The target is a bacterial DUF3806 domain-containing protein.

Target sequence: MKAQVTFETDFFQPVAGEEEKTNPGRFGQALAEWLQTQLRKRGVEVEGIIPEDFGWVVMVSRRPFMLWLGCGNTDGSTTEWSIFPVAEPSLLQRLFKPQTIRPAVDALWEHVKAIVPSIPLVRGITWE

Starting antibody Fv, with heavy (HC) and light (LC) chains each numbered sequentially: VH: QVQLVQSGAEVKKPGASVKVSCKASGYTFTDYWMNWVRQAPGQGLEWIGVIDPEDGEFWLDQKFKDRVTITVDKSTSTAYMELSSLRSEDTAVYYCARRRRRRSAFDYWGQGTLVTVSS VL: EIVLTQSPATLSLSPGERATLSCRASESLSEVFSNFLNWFQQKPGQPPKLLIHAASSLHSGVPSRFSGSGSGTDFTLTISSLEPEDFAVYFCQQNLKLPPTFGGGTKVEIK

Structure prediction before any mutation:
């Protein structure tokens, strides 16, 4: 089951140089940094944030499988944002049963559900 | 002026190994992931694996995991792919291709290395 | 792994005509912000060249006669008016999941 949340806020602004790391009109660094901070405050280990072509990744763990949050915007928007969880197999994950993935994704998503309403100036939160 | 220059064509017998090199220039080698893709004559493209040159972490397609080794030499900005236990169906052009991130497109490709496996 | 099915296998057209190429994925390539589907052009004896990333974004230096569209599992590459240099093989490729996979290709050939 794919999960996502979409919301609006003016709180997260483009960071200078960000589009060179992503693509023109693709933001999310400020959101990813904020999420990293909030997750760490809740006791979640976060390895860091990583740029992507679509926006930014909050990398939670790389082992035993990759677990991360994707962060980005509607193309060009500085007010419309989305977050979605991802779990991906790694070479090591091929040695573990797939059923260990779902509980980890669900646990991460529960943290996101607690955090998103606290985004300054947030409105229009839609969960899927 | 990004360039990926591959080693020359190889002719091999079944059971042998081949090591293809891919020398990068015009960009910071460790900032981009290096992929290997092959194309049998008249056929489509087949992904073999990827390596992150920064730390040497790699991922291989399941069908190659027992026969392929992917490595890098940061000092020469060169990636290597070695395929062992060659079979006639391994005859293909082997390409290196870089990508910026895990989900980025392959934006630059090497010229290709023809590996012919025949008895 | 995600299977990409391209159609038609061969498209025979004349210069100046519109080409429409289809790529279908065995599962959705869409995440909220992006469609992880790329298009490549390949001429004989040459490596593939990137045309379009994220389904619809033109790669630097690619002529505006190329465009991409689609989402979910259905994607289209359009060449609005074929030039002589556009007769080639075109591949779609997904980068949503490992392993990245390629479509079987559509050959655009001169009629």
């Amino acid at each position: 089951m794919k999960a996502q949340v979409t919301f609006e806020t003016d709180f997260f602004q483009p960071v200078a140089g960000e589009e060179e790391k992503t693509n023109p009109g693709r933001f999310g660094q400020a959101l990813a940094e904020w999420l990293q901070t909030q997750l760490r405050k809740r006791g979640v280990e976060v390895e860091g944030i990583i740029p992507e072509d679509f926006g930014w990744v909050v990398m939670v763990s790389r082992r035993p499988f990759m677990l991360w949050l994707g962060c980005g915007n509607t193309d060009g928007s500085t007010t419309e944002w989305s977050i979605f969880p991802v779990a991906e197999p790694s070479l090591l994950q091929r040695l573990f049963k797939p059923q260990t993935i779902r509980p980890a994704v669900d646990a991460l998503w529960e943290h996101v559900k607690a955090i998103v309403p606290s985004i300054p100036l947030v409105r229009g939160i839609t969960w899927e | 002026q990004v360039q990926l220059v591959q080693s020359g064509a190889e002719v091999k017998k079944p059971g042998a190994s081949v090591k293809v090199s891919c020398k990068a220039s015009g960009y910071t080698f460790t900032d981009y992931w290096m992929n290997w893709v092959r194309q049998a004559p008249g056929q489509g493209l087949e992904w073999i694996g990827v390596i992150d040159p920064e730390d040497g972490e790699f991922w291989l397609d399941q069908k190659f995991k027992d026969r392929v080794t992917i490595t890098v030499d940061k000092s020469t900005s060169t990636a290597y792919m070695e395929l062992s236990s060659l079979r006639s169906e391994d005859t293909a052009v082997y390409y290196c291709a870089r990508r910026r991130r895990r989900r980025s497109a392959f934006d630059y490709w090497g010229q290709g290395t023809l590996v012919t496996v025949s008895s | 792994e995600i299977v990409l099915t391209q159609s038609p296998a061969t498209l025979s057209l004349s210069p100046g005509e519109r080409a429409t190429l289809s790529c279908r994925a065995s599962e959705s390539l869409s995440e909220v912000f992006s469609n992880f589907l790329n298009w490549f052009q390949q001429k004989p004896g040459q490596p593939p060249k990137l045309l379009i990333h994220a389904a619809s974004s033109l790669h630097s230096g690619v002529p505006s006669r190329f465009s991409g569209s689609g989402s979910g599992t259905d994607f289209t590459l359009t060449i609005s008016s074929l030039e002589p240099e556009d007769f080639a093989v075109y591949f779609c490729q997904q980068n949503l999941k490992l392993p990245p996979t390629f479509g079987g290709g559509t050959k655009v050939e001169i009629k």

All structures here are computed, and the binding outcomes are judged from those models rather than measured.

## Variant 1

Problem: Would HC R103K with LC E31Y make a stronger or weaker candidate for binding?

Solution: Far weaker, the prediction suggests. In CDR-H3, HC Arg103 forms a salt bridge with target Glu88, rests against target Trp68 and hydrogen-bonds through its backbone to target Glu52. LC Glu31, in CDR-L1, lies against target Phe84. The variant cannot be placed reliably, so neither substitution can be singled out. The starting design remains the incumbent.

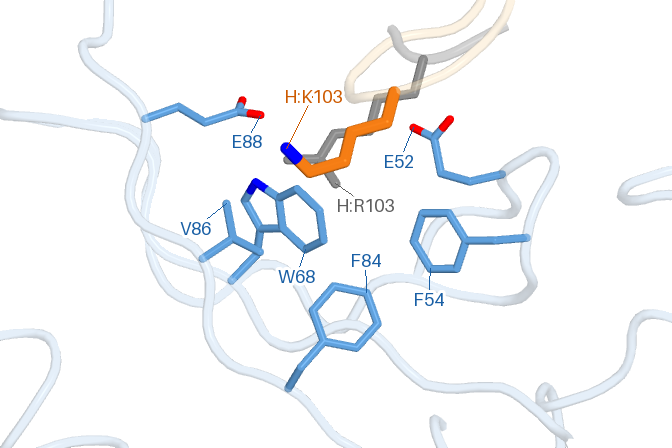
HC R103K near target Glu52, Trp68 and Glu88, with the old side chain gray, the new one orange and target residues blue. The close-ups each come from a single predicted structure, whose polar contacts are dashed; the discussion ignores those that don't recur across predictions.

## Variant 2

Problem: Which way does predicted binding move with LC F33Y and LC L96W?

Solution: Downward. LC Phe33, in CDR-L1, nestles among target Phe54, Cys71, Gly72, Asn73, Ser82 and Phe84, its backbone bonded to target Arg26. Tyrosine loses that bond and both aromatic neighbors, perhaps because its hydroxyl fits poorly there. LC Trp96, in CDR-L3, newly reaches target Phe84 and Val86, but the pair is dropped.

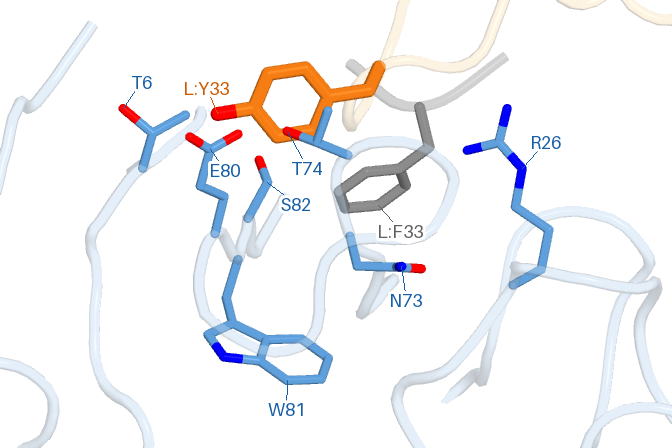
LC F33Y near target Asn73, Thr74 and Ser82.

## Variant 3

Problem: Assume HC F58Y and HC R100S are introduced. Is binding predicted to drop?

Solution: Yes, steeply. HC Phe58, in CDR-H2, only grazes target Leu91, whereas HC Arg100, in CDR-H3, hydrogen-bonds to the backbone of target Glu20, Lys21 and Thr22. Serine's short reach is a plausible cause, though the variant's placement is too uncertain to tell. The incumbent stays.

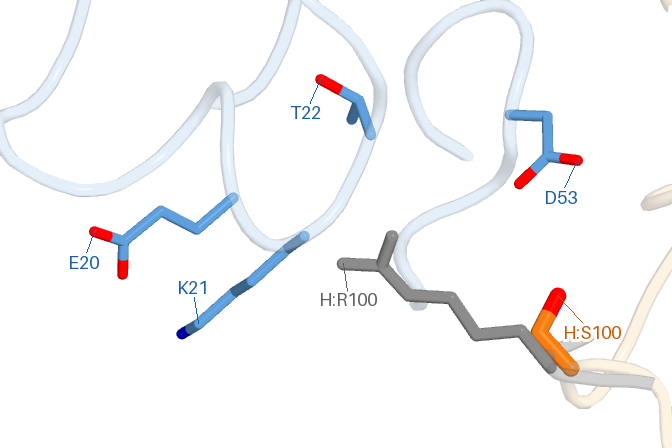
HC R100S, laid onto the earlier design's pose, near target Glu20, Lys21 and Thr22.

## Variant 4

Problem: If we swap in HC F106M and LC F33I, does the modelled hold on the target change?

Solution: Yes, it holds on better. LC Ile33 keeps the backbone bond to target Arg26 and still meets target Phe54, Gly72 and Phe84, suggesting that a compact hydrophobic side chain suffices. HC 106, in CDR-H3, makes no lasting contact as either residue. Some CDR-H3 hydrogen bonds also disappear, so the contacts do not fully explain the gain. Both substitutions enter the incumbent.

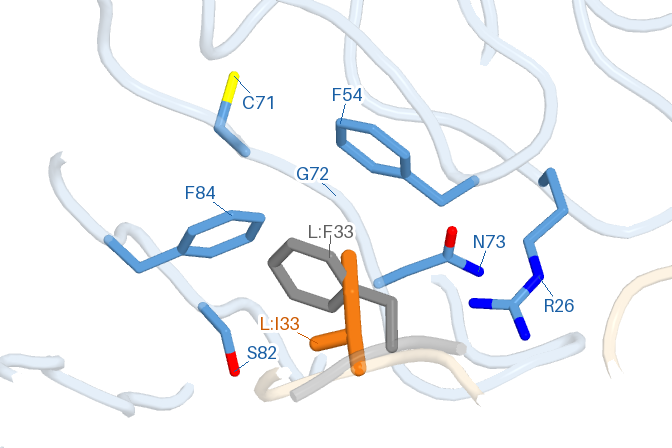
LC F33I near target Arg26, Phe54, Gly72 and Phe84.

## Variant 5

Problem: Does HC R102L damage the interface?

Solution: No, it is predicted to benefit binding. In CDR-H3, HC Arg102 pairs with target Glu88 and bonds to the backbone of target Pro89. Leucine instead settles against target Val57, Met59, Met66 and Trp68. Covering this hydrophobic strand surface probably outweighs the lost salt bridge, and new bridges join HC Asp55 to target Arg63 and HC Arg100 to target Asp53. This lone substitution is carried forward.

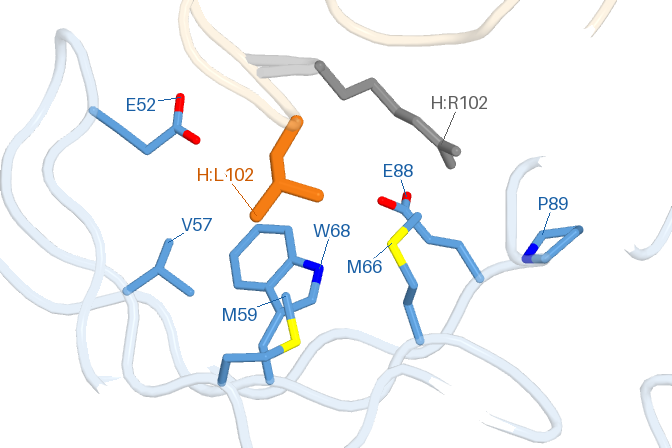
HC R102L near target Val57, Met59, Met66, Trp68 and Glu88.

## Variant 6

Problem: Pick the word for predicted binding with LC E31R and LC L98I: stronger or weaker?

Solution: Stronger. LC Glu31 only brushes target Val86, while arginine lies against target Phe84, as its long, flat-tipped side chain can do with aromatic rings. In CDR-L3, LC 98 trades a faint touch on target Leu91 for contact with target Glu88. The backbones of LC Val32 and Ile33 also gain bonds to target Gln4 and Arg26, respectively. Either substitution could be responsible, and both are kept.

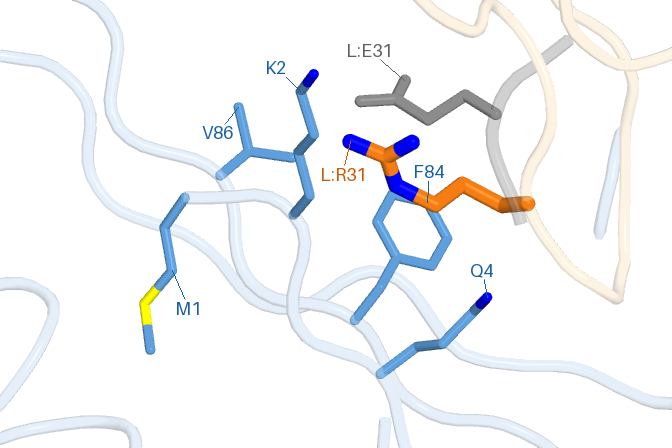
LC E31R near target Lys2, Phe84 and Val86.

## Variant 7

Problem: Would LC S34A with LC P100F be a stronger or weaker candidate?

Solution: Stronger, by prediction. LC 34, in CDR-L1, rests on target Phe54 before and after, and alanine may suit that nonpolar ring. LC 100, in CDR-L3, has no stable target contact either way. LC Ile33 gains target Thr74, but these small changes leave the improvement largely unexplained. The pair joins the incumbent.

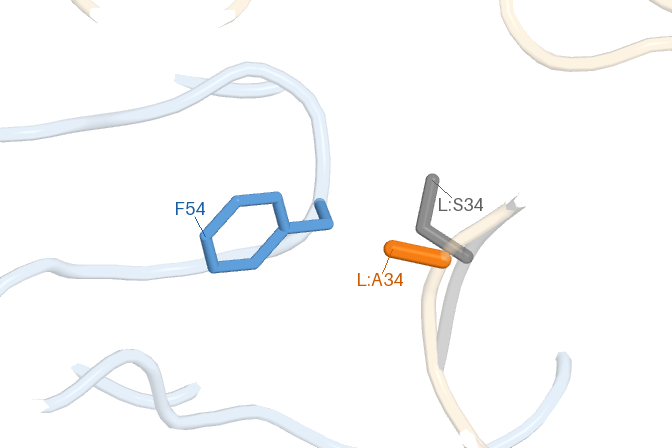
LC S34A beside target Phe54.

## Variant 8

Problem: For HC R101D with HC L102Y, what is the direction of any predicted change in binding?

Solution: Sharply downward. HC Arg101 lies along target Pro51 and Glu52 and bonds to the backbone of target Lys21. Aspartate loses these contacts and puts negative charge near Glu52, which probably repels it. HC Tyr102 gains a hydrogen bond to target Glu88 but leaves target Trp68, and CDR-H3 loses bonds to target Glu52 and Asp53. Neither substitution is kept.

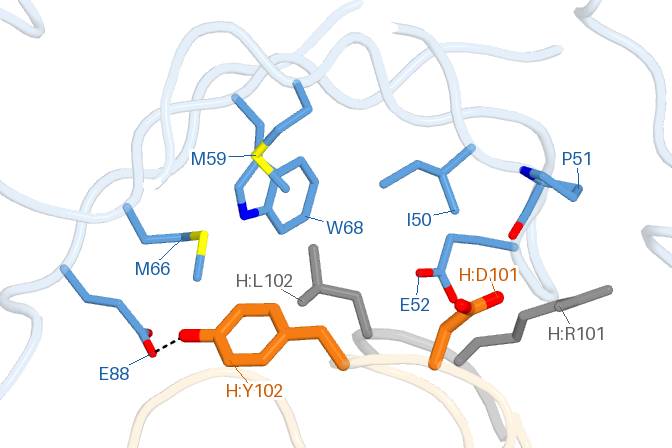
HC R101D and L102Y near target Pro51, Glu52, Met66 and Glu88.

## Variant 9

Problem: Suppose HC F58T and LC A34T are introduced. Is binding predicted to fall?

Solution: No, it stays about level. HC 58 gives up only a marginal contact with target Leu91, and LC Thr34 meets target Phe54 as alanine does. LC 34 apparently accepts a small polar side chain too. The incumbent is unchanged.

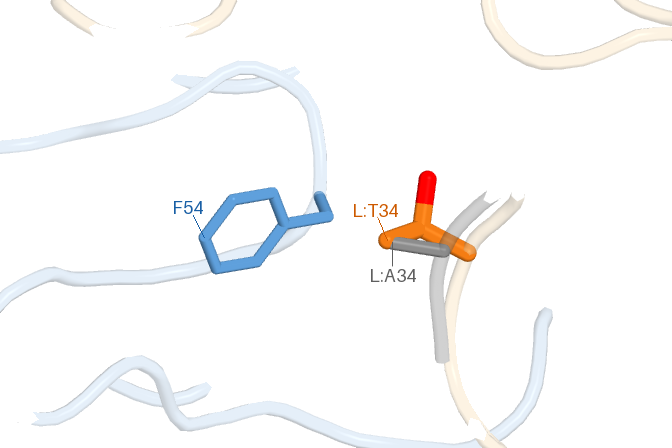
LC A34T beside target Phe54.

## Variant 10

Problem: With HC D55S and HC A105P swapped in, does the modelled binder hold on any differently?

Solution: Not really. Serine removes the CDR-H2 salt bridge between HC Asp55 and target Arg62, while HC Pro105, in CDR-H3, adds a light touch on target Asp53. The bridge may be dispensable, perhaps because HC Asp52 also pairs with Arg62 in the incumbent, which stays.

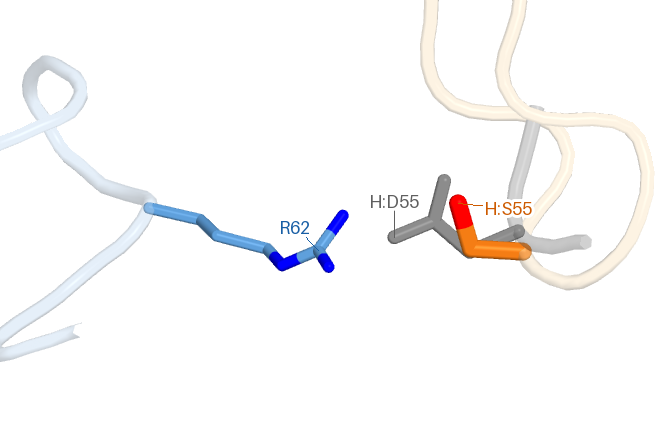
HC D55S near target Arg62.

## Variant 11

Problem: Do HC W33F and HC A105P harm the interface?

Solution: No, predicted binding roughly holds. HC Trp33, in CDR-H1, just skims target Arg62, so phenylalanine has little to lose. HC Pro105 again brushes target Asp53. HC Leu102 slips off target Trp68 without evident cost. Neither substitution is adopted.

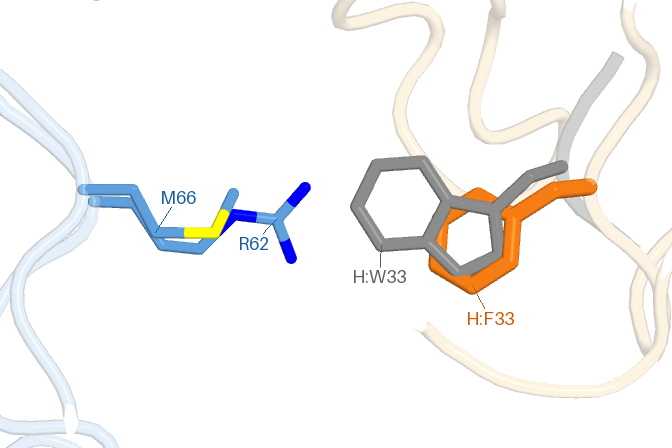
HC W33F near target Arg62 and Met66.

## Variant 12

Problem: Is predicted binding stronger or weaker with LC E27T and LC I33F?

Solution: Weaker. LC 27, in CDR-L1, hardly reaches target Lys2 either way. The restored LC Phe33 turns toward target Thr6, Glu80, Trp81 and Ser82, leaving the Phe54 and Phe84 rings that isoleucine touches. LC Ala34 also loses target Phe54, and HC Ser104 its bond to target Asp53. Together with variant 4, this suggests isoleucine fits better, and the incumbent retains it.

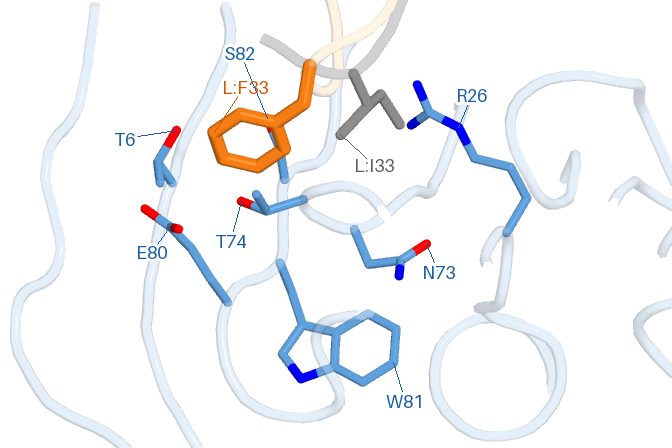
LC I33F near target Thr6, Glu80, Trp81 and Ser82.

## Variant 13

Problem: Would HC F58Y with LC L96R be a stronger or weaker candidate for binding?

Solution: Neither; the models look about equivalent. HC 58 loses its faint contact with target Leu91, and LC 96 moves from grazing target Glu88 to grazing target Met1 and Lys2. New bonds from LC Arg31 to the backbone of target Lys2 and Ala3 may offset the lost HC Ser104 bond. The incumbent stays, and the tolerance of F58Y here points toward R100S in variant 3.

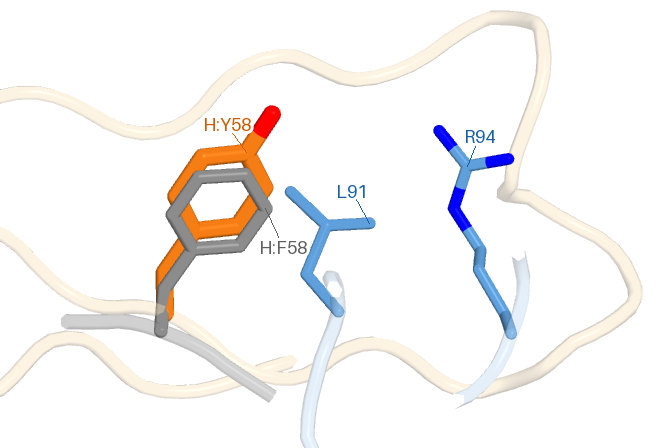
HC F58Y near target Leu91 and Arg94.

## Variant 14

Problem: In which direction do HC D55E and HC F58Y shift predicted binding?

Solution: There is no clear shift. HC Glu55 keeps the charge but loses the salt bridge to target Arg62, again suggesting that it is optional. HC Tyr58 only skims target Leu91 and Leu92. The incumbent stands.

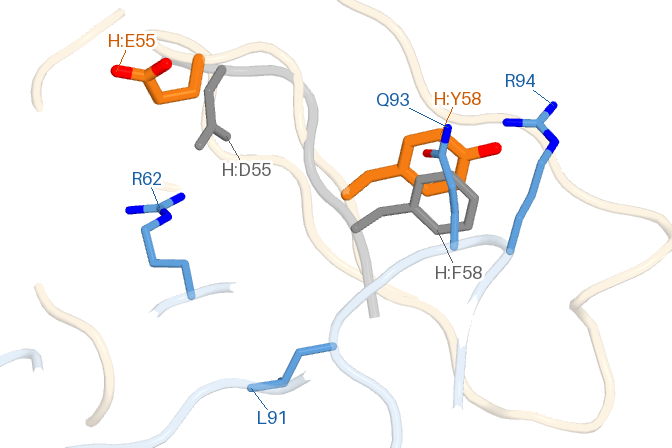
HC D55E and F58Y near target Arg62 and Leu91.

## Variant 15

Problem: Assume HC S104E and LC I33R are introduced. Is a drop in binding predicted?

Solution: Yes, a large one. In CDR-H3, HC Ser104 hydrogen-bonds to target Asp53, whereas glutamate brings like charge close to target Glu52 and Asp53. LC Arg33 finds a salt bridge with target Glu80 but abandons target Phe54 and Phe84, and the binder shifts on the target. Repulsion and lost hydrophobic contact may both contribute. Both substitutions are discarded.

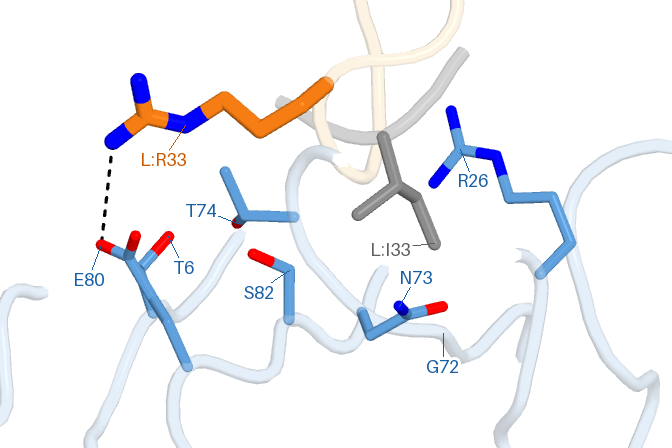
LC I33R near target Arg26, Thr74 and Glu80.

## Variant 16

Problem: If we swap in HC W59A and HC R101K, does the predicted grip change?

Solution: Yes, it loosens greatly. HC Trp59, in CDR-H2, covers target Met66, while alanine touches target Leu91 instead. HC Lys101 stays positive but loses target Lys21 and Pro51 and scarcely reaches target Glu52. Backbone bonds from HC Leu102 to target Glu52 and LC Ile98 to target Glu88 also vanish. Arginine's shape may matter beyond its charge, though losing tryptophan could be equally responsible. The incumbent remains.

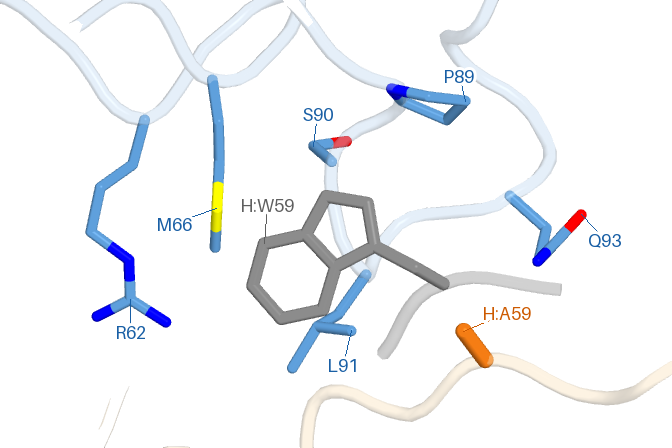
HC W59A near target Met66 and Leu91.

## Variant 17

Problem: Do HC F58Y and HC S104L damage the interface?

Solution: Yes, predicted binding suffers. HC Tyr58 merely brushes target Leu92 and is tolerated in variants 13 and 14, making S104L the likelier cause. Leucine presses nonpolar bulk against target Asp53, where serine offers a hydrogen bond. Since variant 13 loses that bond harmlessly, bulk may be the greater problem. The pair is dropped.

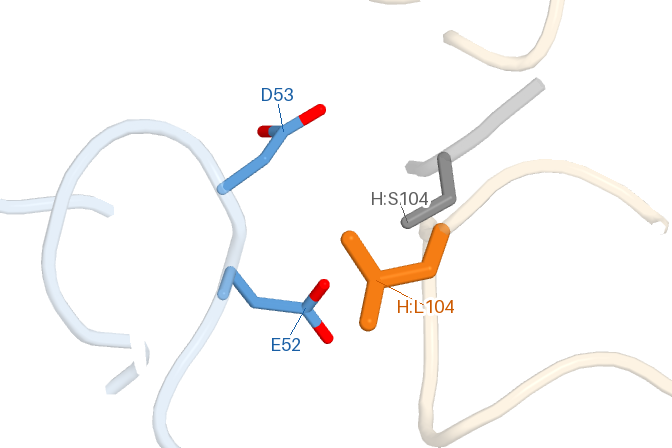
HC S104L near target Glu52 and Asp53.

## What this target wants

The best design is variant 7, carrying HC R102L and F106M with LC E31R, F33I, S34A, L98I and P100F. Its interface is confidently modelled, and its predicted binding is far better than the starting design's.

Final sequence: VH: QVQLVQSGAEVKKPGASVKVSCKASGYTFTDYWMNWVRQAPGQGLEWIGVIDPEDGEFWLDQKFKDRVTITVDKSTSTAYMELSSLRSEDTAVYYCARRRRLRSAMDYWGQGTLVTVSS VL: EIVLTQSPATLSLSPGERATLSCRASESLSRVIANFLNWFQQKPGQPPKLLIHAASSLHSGVPSRFSGSGSGTDFTLTISSLEPEDFAVYFCQQNLKIPFTFGGGTKVEIK

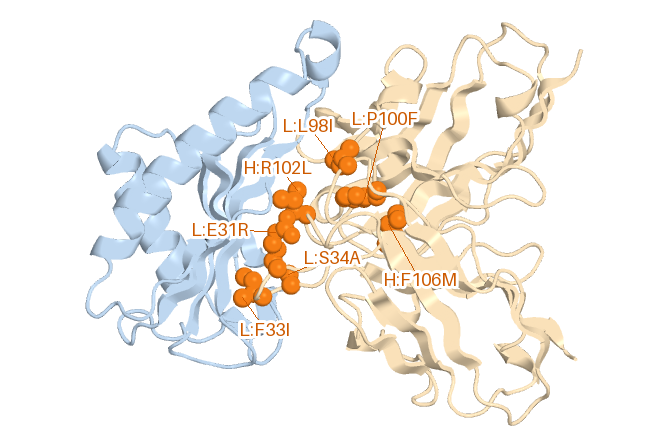
The final complex, with the target pale blue, the binder pale orange and side chains that differ from the start as orange spheres.

The predictions favor a CDR-H3 that matches both acidic and hydrophobic surfaces: arginine at HC 101 beside target Glu52, arginine at HC 103 paired with target Glu88, and a small hydrogen-bonding serine at HC 104 facing target Asp53. Leucine at HC 102, against target Met66 and Trp68, is the only gain isolated by a single substitution. HC Arg100 and Trp59 also seem worth keeping.

On the light chain, the models favor covering target Phe54 and Phe84 with Arg31, a compact hydrophobic Ile33, a small residue at 34 and Phe36, while Ile98 meets target Glu88. HC 33, 55, 58 and 105 appear more forgiving.

Although the evidence comes from paired substitutions, the predictions argue against acidic residues facing target Glu52 and Asp53, bulk at HC 104, aromatic or charged residues at LC 33, and lysine as a stand-in for the CDR-H3 arginines.